# Fitting a nanobody to an archaeal PIG-L family deacetylase

How do you cover a patch of greasy side chains when much of its rim is charged? At this site on an archaeal PIG-L family deacetylase, methionines, phenylalanines and valines on strands lie among loops and helices rich in lysine and arginine. Burying nonpolar surface is generally favorable, while taking water away from a charged group is costly unless it finds a partner.

The target sequence is: MKETVLVIAAHNDDQIIGAGGVLAKYAKQGKRIVTIVCSFGVVSHPHLRAEVIKKCRLEECKKADGLLGFAETIYLGLKESKFKDEFKKEAVRERIKDILKKEKPRMIFTHGLDDFHPDHKEVYNFVESIISKNQINCPVFSFDVWSVVKLRKRDLPKMVVNIDDTFGLKMKAILLHESQFSVWMIGMWLLLWKVILKDWLSGKLYGHKYAEVFYRLR

The starting binder, a 121-residue nanobody (VHH), is: QVQLVESGGGLVQPGGSLRLSCAASGITSDNNFMGWYRQAPGKQRELVARSSSFGLIEYADSVKGRFTISRDNDKSTVYLQMNSLKPEDTAVYYCNIEEFDYDAPPPRQSWGQGTQVTVSS

Co-folded model of the target and the binder:
């Protein structure tokens, strides 16, 4: 039975932006990569437009998973901006517990405390709550997507992963989310450049060409 | 019960090098971190470096670029190469293993007896 690495992410592509390099590395080693995506990221549009956007994002995720060798992406369908209330629902909590029981992950990646996006914070809070209740017994690491300020102690442990061999796959997978990179989506282009710079600078600081950096939650 | 046997400590001049070794026996989980903590007199024990059984490595910021941890899973042994040693690296260095067993939370920790590292001119 393959060893599972689990990701708990708020939206499509957060897992690739934050951890695509290390996850591709584990997929190459034959580990089973399973991602829980809390929402599709399609809100405030007419019903038909929302369904069209959802279909596009599902196809993009399917292509990215195929490129990276990821085994499965599980969508919870939580309402954006309402994650706090959604995680209180017994059906949601039971679904996640069932996934954890089935997969018995050897490690988990998720959002960090310093991420300023409200949905990312609520995912962080939920994962911390299941850690504190001893519902997870594996290492848990955090990645950043939209983090600009660190509020934790300087001596908080960092995990550094050389991604020289998987950085190219990470970038290709990010760009497969074509709906996020139209000419009018300047924020996503800026995020792409920030990811490239961050991984390159992290690599140089730790003796590699590219690196991903994580903080341990458990 | 996991037993941890440490070696390689000693007295060294500033700028020198030491290599610590820790051999473990009785490991019950293949999902674990092995590594090193240190405690200077009057201070709390702090992480120095640790390596997971799956290739993840943690370093304290104070030792990055100077210390290198490596791990031999077949021998259940972890090594700490300490270069460019400074007087502030003086401490007792403890080997540690943290074992993760899905059916037995929380994680279990085991500690070595410690080996003294002294950096003085």
């Amino acid at each position: 039975m393959k060893e599972t690495v689990l990701v708990i992410a708020a939206h499509n592509d957060d897992q690739i932006i934050g951890a695509g390099g290390v996850l591709a590395k584990y997929a190459k080693q034959g580990k089973r990569i399973v991602t829980i995506v809390c929402s599709f990221g399609v809100v405030s549009h007419p019903h038909l437009r929302a369904e069209v956007i959802k279909k596009c994002r599902l196809e993009e995720c399917k292509k990215a998973d195929g490129l990276l060798g990821f085994a499965e992406t599980i969508y919870l369908g939580l309402k954006e901006s309402k994650f706090k209330d959604e995680f209180k629902k017994e059906a949601v909590r039971e679904r996640i517990k069932d996934i954890l029981k089935k997969e018995k992950p050897r490690m988990i990646f998720t959002h960090g405390l310093d991420d300023f996006h409200p949905d990312h914070k609520e995912v962080y809070n939920f994962v911390e709550s299941i850690i504190s209740k001893n519902q997870i017994n594996c290492p848990v690491f955090s990645f950043d997507v939209w983090s600009v300020v660190k509020l934790r102690k300087r001596d908080l442990p960092k995990m550094v992963v050389n991604i020289d061999d998987t950085f190219g796959l990470k970038m290709k997978a990010i760009l497969l989310h074509e709906s996020q990179f139209s000419v009018w989506m300047i924020g996503m282009w800026l995020l792409l450049w920030k990811v490239i710079l961050k991984d390159w600078l992290s690599g140089k600081l730790y003796g590699h060409k590219y690196a991903e950096v994580f903080y341990r939650l458990r | 019960q996991v037993q941890l046997v440490e070696s390689g400590g000693g007295l060294v001049q500033p700028g020198g090098s030491l290599r610590l070794s820790c051999a473990a026996s009785g490991i019950t989980s293949d999902n674990n971190f092995m590594g090193w903590y240190r405690q200077a007199p009057g201070k709390q024990r702090e992480l120095v470096a640790r390596s997971s059984s799956f290739g993840l490595i943690e370093y304290a910021d104070s030792v990055k670029g100077r210390f290198t941890i490596s791990r031999d899973n077949d021998k259940s042994t972890v090594y700490l190469q300490m270069n460019s040693l400074k007087p502030e690296d003086t401490a007792v260095y403890y080997c540690n293993i943290e074992e993760f067993d899905y059916d037995a939370p929380p994680p279990r920790q085991s500690w070595g007896q410690g080996t003294q590292v002294t950096v003085s001119s």

All structures here are computed, so every effect on binding is a prediction and not a measurement. Numbering is sequential along each chain and follows no antibody scheme. Each variant makes one binder edit to the working design, meaning the best so far, and is compared with it. The starting nanobody has no reliably modeled position on the target.

## 1. p.Pro105Asn in CDR3

The edit p.Pro105Asn is predicted to impair binding. Asparagine adds a polar amide and frees a backbone that proline restricts. Neither version docks convincingly, so no contact explains the result, and the proline stays.

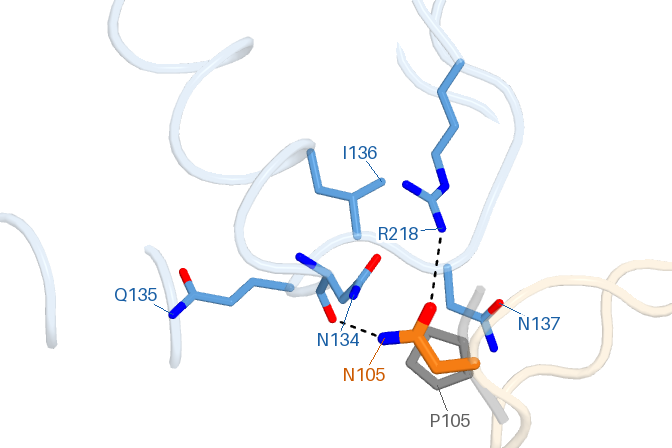
The p.Pro105Asn edit near target Asn134, Gln135, Ile136, Asn137 and Arg218, with the old side chain gray, the new one orange and target residues blue. Dashes in these pictures mark polar contacts in a single prediction; a bond that most other predictions lack is treated as absent in the text.

## 2. p.Asn31Gly in CDR1

With p.Asn31Gly, predicted binding weakens. Glycine removes a hydrogen-bonding side chain and allows more loop motion, but the binder's placement is uncertain before and after, leaving the cause open. Asn31 is retained.

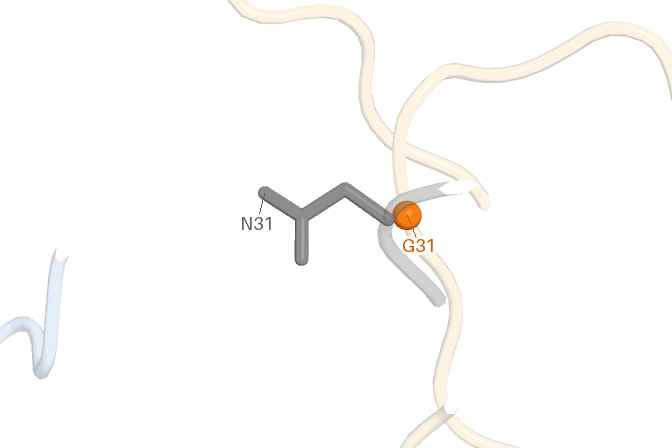
The p.Asn31Gly edit, with the old binder laid onto the new pose and no target residue close enough to draw.

## 3. p.Phe100Tyr in CDR3

Introducing p.Phe100Tyr is expected to impair binding. The ring gains only a hydroxyl, and without a dependable complex there is no telling what that group meets. The working design keeps phenylalanine.

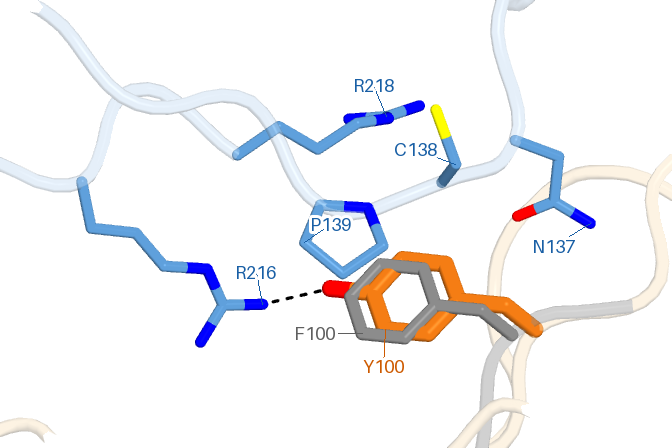
The p.Phe100Tyr edit with target Asn137, Cys138, Pro139, Arg216 and Arg218.

## 4. p.Asp30Gln in CDR1

Binding is predicted to suffer with p.Asp30Gln. A short acid becomes a longer, neutral amide. The docking remains unresolved, so the loss cannot be assigned to charge or length, and the edit is dropped.

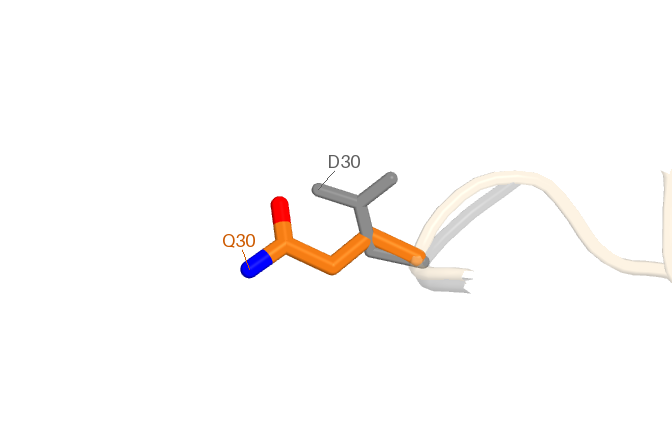
The p.Asp30Gln edit, with the old binder laid onto the new pose and no target residue within drawing range.

## 5. p.Pro105Gly in CDR3

The edit p.Pro105Gly is predicted to impair binding. Again there are no trustworthy contacts to read. Asparagine and glycine both relax the backbone, so the binder's Pro105, which stays, may help hold CDR3 in shape.

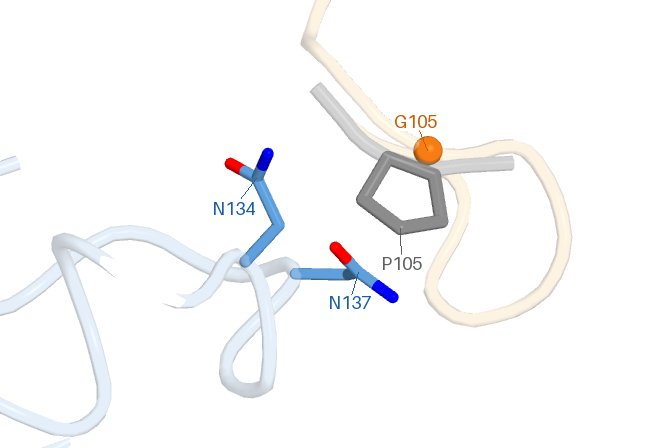
The p.Pro105Gly edit beside target Asn134 and Asn137.

## 6. p.Gly55Asp in CDR2

The edit p.Gly55Asp is predicted to improve binding. The nanobody now takes up a definable position, with Asp55 only grazing target Gln29, Val160 and Val161. Such light contact hardly explains the gain. An acid may suit the generally basic rim, or replacing glycine may steady CDR2. This variant becomes the working design.

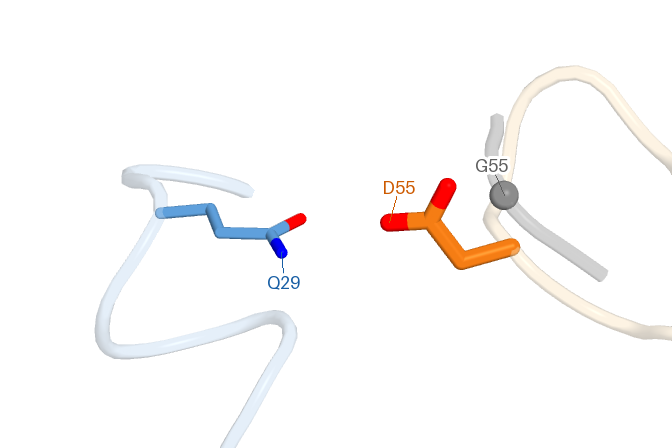
The p.Gly55Asp edit next to target Gln29.

## 7. p.Phe33Leu in CDR1

Predicted binding declines with p.Phe33Leu. The binder's Phe33 rests against target Pro139, Phe141, Met159 and Arg216, and with leucine the docking becomes uncertain again. Leucine is also hydrophobic, so the broad, flat shape of the ring probably matters against this surface. Phe33 stays.

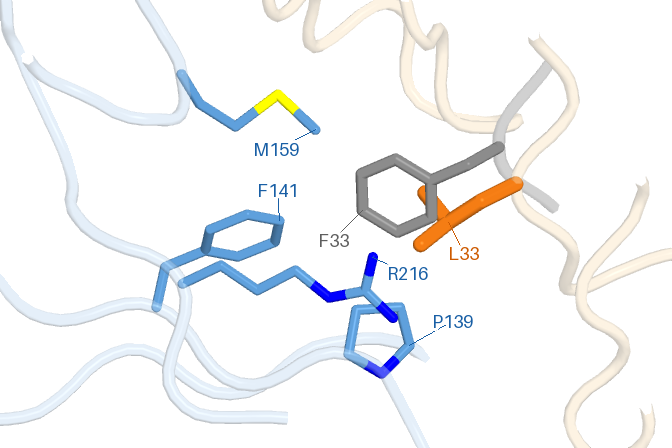
The p.Phe33Leu edit among target Pro139, Phe141, Met159 and Arg216.

## 8. p.Tyr102Ser in CDR3

The edit p.Tyr102Ser is predicted to impair binding severely. The binder's Tyr102 lies against target Lys104, Pro105 and Asn137, hydrogen-bonds to the backbone of target Leu100, and uses its own backbone to bond with Asn137. The serine variant has no reliable binding mode. Serine keeps a hydroxyl but has neither the reach nor the surface of tyrosine, which likely accounts for the loss. The edit is discarded.

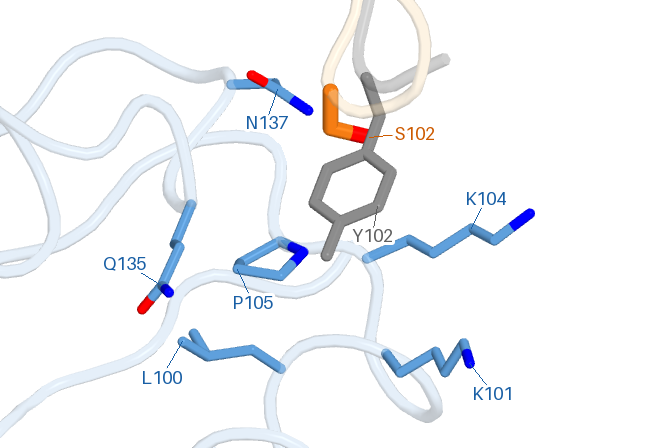
The p.Tyr102Ser variant laid onto the earlier design's pose, with target Leu100, Lys101, Lys104, Pro105, Gln135 and Asn137.

## 9. p.Phe54Tyr in CDR2

The edit p.Phe54Tyr is predicted to improve binding greatly. The binder's Phe54 already nestles against target Tyr26, Lys31, Arg106 and Met107, with a hydrogen bond from its backbone to Tyr26. Tyrosine preserves all of this and adds hydrogen bonds to target Glu3 and Arg106. The likely lesson is that a hydroxyl pays off when the ring is already seated and polar partners wait at its tip.

Elsewhere, binder Asp103 gains contact with target Lys104, while binder Tyr102 loses its bond to the target's Leu100 backbone. Tyr54 joins Asp55 in the working design.

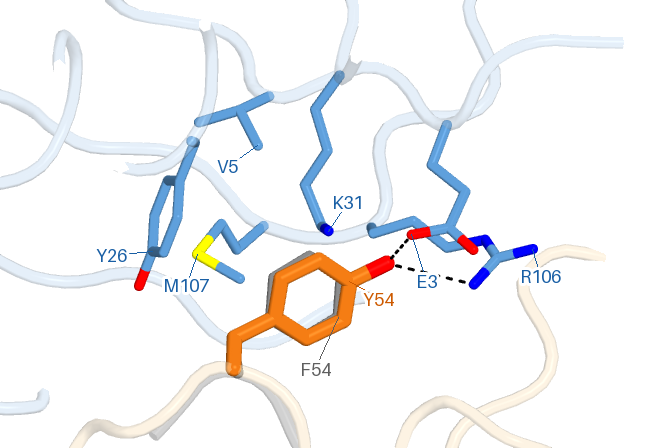
The p.Phe54Tyr edit surrounded by target Glu3, Val5, Tyr26, Lys31, Arg106 and Met107.

## 10. p.Tyr102Trp in CDR3

With p.Tyr102Trp, predicted binding is essentially unchanged. Tryptophan keeps the contacts with target Lys104, Pro105, Asn137 and Cys138, including the bond from its backbone to Asn137, and also reaches target Leu100 and Ile136. Taken with the serine result, this suggests that a large aromatic is useful here but extra surface adds little. Tyr102 remains.

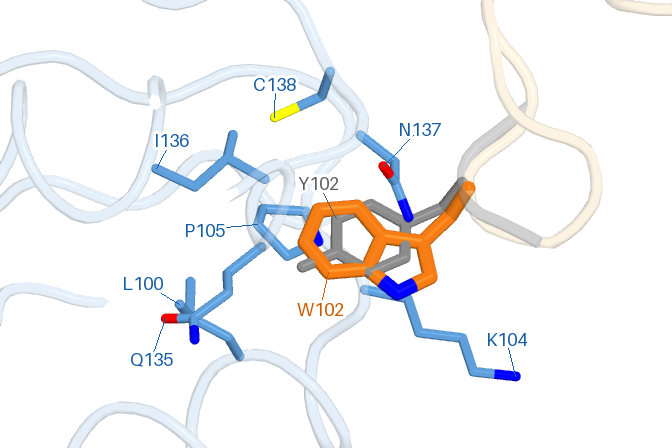
The p.Tyr102Trp edit with target Leu100, Lys104, Pro105, Gln135, Ile136, Asn137 and Cys138.

## 11. p.Arg50Phe in CDR2

A large loss of binding is predicted for p.Arg50Phe. The binder's Arg50 sits near target Arg216, an apparently repulsive pairing, yet with phenylalanine the complex loses its defined arrangement. The contacts do not explain this. Arginine might support the nanobody's own loops, or a rigid ring might not fit. Arg50 is kept.

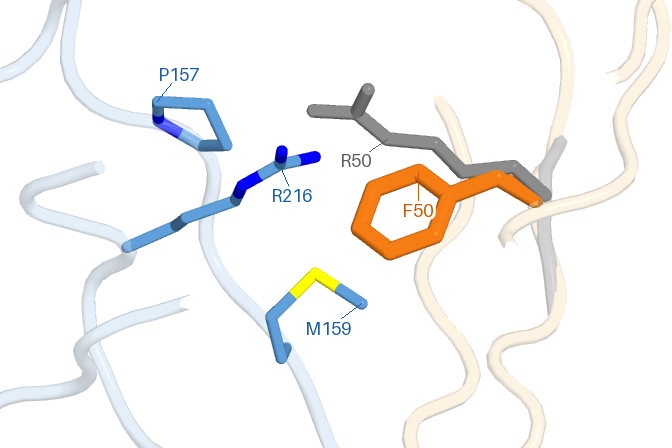
The p.Arg50Phe variant laid onto the earlier design's pose, near target Pro157, Met159 and Arg216.

## 12. p.Glu58Gln in CDR2

Binding is predicted to improve with p.Glu58Gln. The binder's Glu58 lies against target Pro157, Lys158 and Met159 without forming a salt bridge to the lysine. Glutamine keeps the proline and methionine contacts and lets go of Lys158, while binder Asp55 gains a salt bridge to target Lys25.

A neutral amide may be cheaper to place against these nonpolar neighbors than an unpaired acid, and the new salt bridge may contribute too. Gln58 is carried forward.

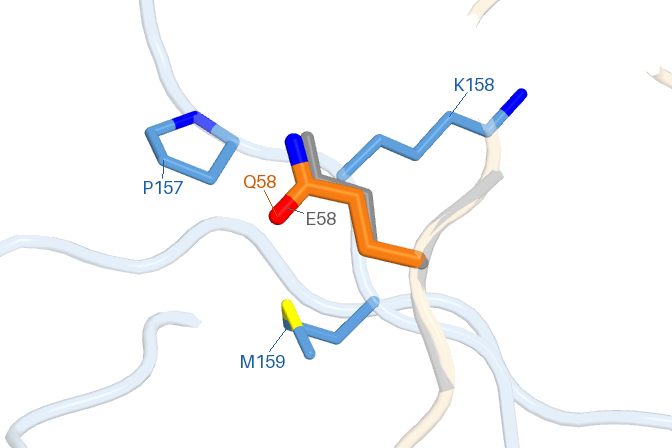
The p.Glu58Gln edit alongside target Pro157, Lys158 and Met159.

## 13. p.Asp30Gly in CDR1

The edit p.Asp30Gly makes no appreciable difference to predicted binding. The binder's Asp30 forms a salt bridge with target Arg106 but also sits near the like charge of target Glu3. Glycine gives up both and merely brushes Arg106. Meanwhile, binder Asp55 gains a hydrogen bond to target Gln29, and binder Leu56 meets target Met107.

These gains and losses may cancel. The glutamine setback arose in an earlier design with uncertain docking, so it need not mean that the acid is essential. Asp30 stays.

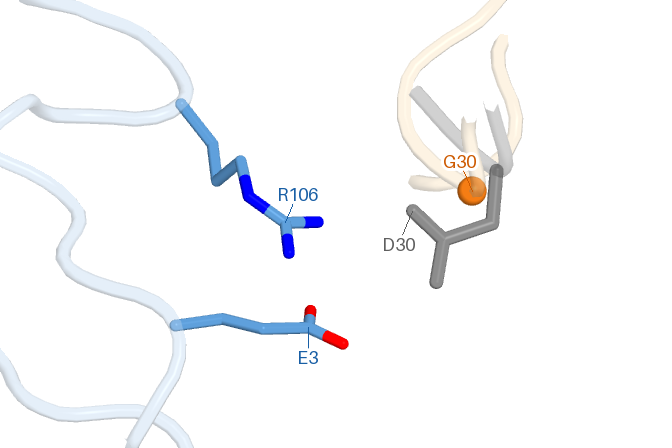
The p.Asp30Gly edit near target Glu3 and Arg106.

## 14. p.Leu56Ala in CDR2

Predicted binding falls sharply with p.Leu56Ala. The binder's Leu56 presses into target Phe141, Met159 and Phe214, a thoroughly hydrophobic cluster. With alanine the nanobody docks differently, and the residue just skims target Leu156 and Pro157. A methyl group is probably too small to anchor CDR2 on the strands, so leucine is retained.

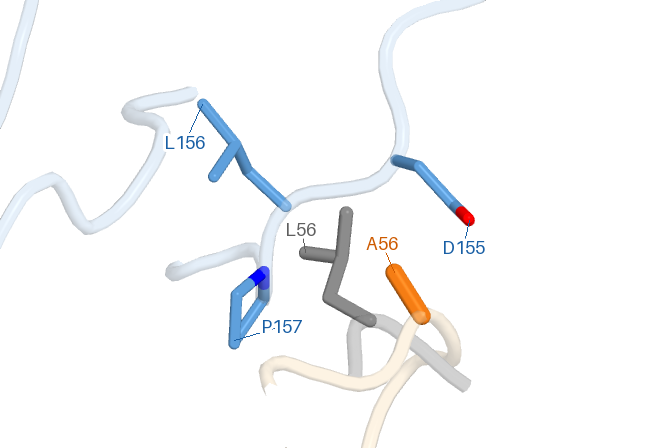
The p.Leu56Ala edit, with the old binder laid onto the new pose, near target Asp155, Leu156 and Pro157.

## 15. p.Phe33Trp in CDR1

The edit p.Phe33Trp is predicted to impair binding substantially. Tryptophan touches the same target residues as phenylalanine now does, Phe141, Met159 and Arg216, but the nanobody shifts. Binder Asp55 loses its salt bridge to target Lys25, binder Leu56 leaves target Phe214, and binder Tyr102 leaves target Cys138. The larger ring seems to act as a wedge, keeping its own contacts at the expense of others. The edit is rejected.

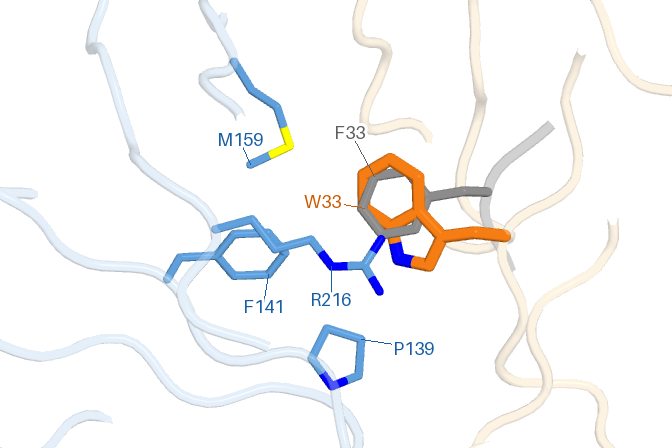
The p.Phe33Trp edit against target Pro139, Phe141, Met159 and Arg216.

## 16. p.Phe33Ala in CDR1

Weaker binding is predicted for p.Phe33Ala. Alanine has no persistent target contact in place of the ring's hold on Phe141, Met159 and Arg216. A new contact between binder framework Lys64 and target Leu205 evidently does not compensate. With leucine, tryptophan and alanine all behind it, phenylalanine appears to have the size and shape this space needs, and it stays.

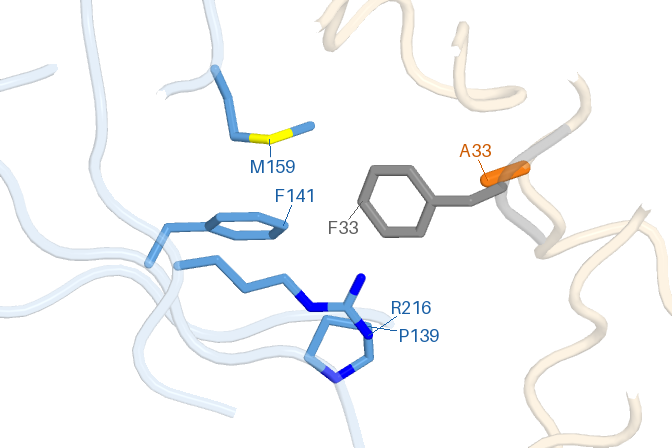
The p.Phe33Ala edit facing target Pro139, Phe141, Met159 and Arg216.

## 17. p.Phe100Lys in CDR3

The edit p.Phe100Lys is predicted to impair binding heavily. The binder's Phe100 sits against target Pro139, whereas the lysine variant cannot be placed with confidence. A flexible cation is probably a poor substitute for a ring on proline, especially on so basic a surface. Tyrosine's earlier setback also fits a preference for a nonpolar side chain, although that design had no reliable docking. Phe100 stays.

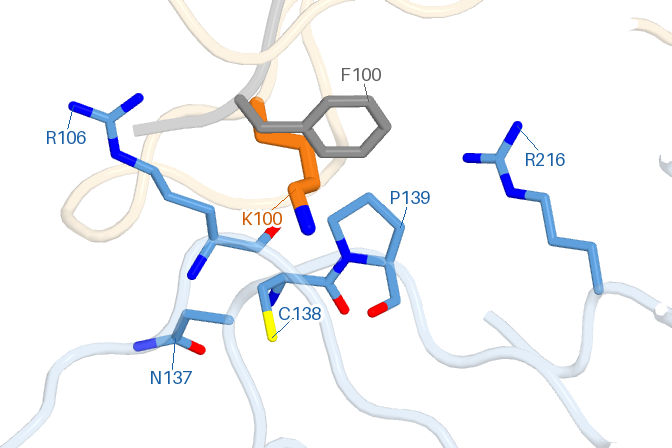
The p.Phe100Lys variant laid onto the earlier design's pose, with target Arg106, Asn137, Cys138, Pro139 and Arg216.

## What the predictions favor against this target

The best design is variant 12, carrying p.Phe54Tyr + p.Gly55Asp + p.Glu58Gln. It is predicted to bind far better than the start, with a confidently modeled interface.

Its sequence is: QVQLVESGGGLVQPGGSLRLSCAASGITSDNNFMGWYRQAPGKQRELVARSSSYDLIQYADSVKGRFTISRDNDKSTVYLQMNSLKPEDTAVYYCNIEEFDYDAPPPRQSWGQGTQVTVSS

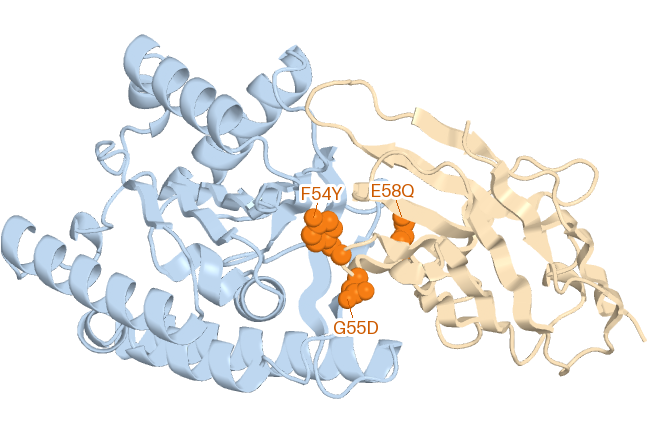
The whole final complex, with the target pale blue, the binder pale orange and the side chains that differ from the start as orange spheres.

At the center, the predictions favor closely fitted hydrophobic side chains: binder Phe33 and Leu56 share target Phe141 and Met159, and binder Phe100 covers target Pro139. Binder position 102 needs a large aromatic, with tyrosine and tryptophan about equal.

Around that center, they favor polar groups with partners. Binder Tyr54 combines ring contact with hydrogen bonds to target Glu3 and Arg106, binder Asp55 pairs with target Lys25, and neutral Gln58 suits target Pro157 and Met159 better than an acid does. The modeled interface also includes a backbone hydrogen bond between binder Ile57 and target Val160, and salt bridges from binder Glu98 and Asp103 to target Arg216 and Lys104, respectively, though none of those binder residues is tested by an edit.

The predictions argue against shrinking the binder's side chains at 33, 56 or 102, enlarging the ring at 33, or making 100 more polar. They also favor leaving binder Asn31 and Pro105 alone, on weaker evidence, and keeping Arg50, whose like-charged neighbor makes it look more dispensable than the phenylalanine variant suggests.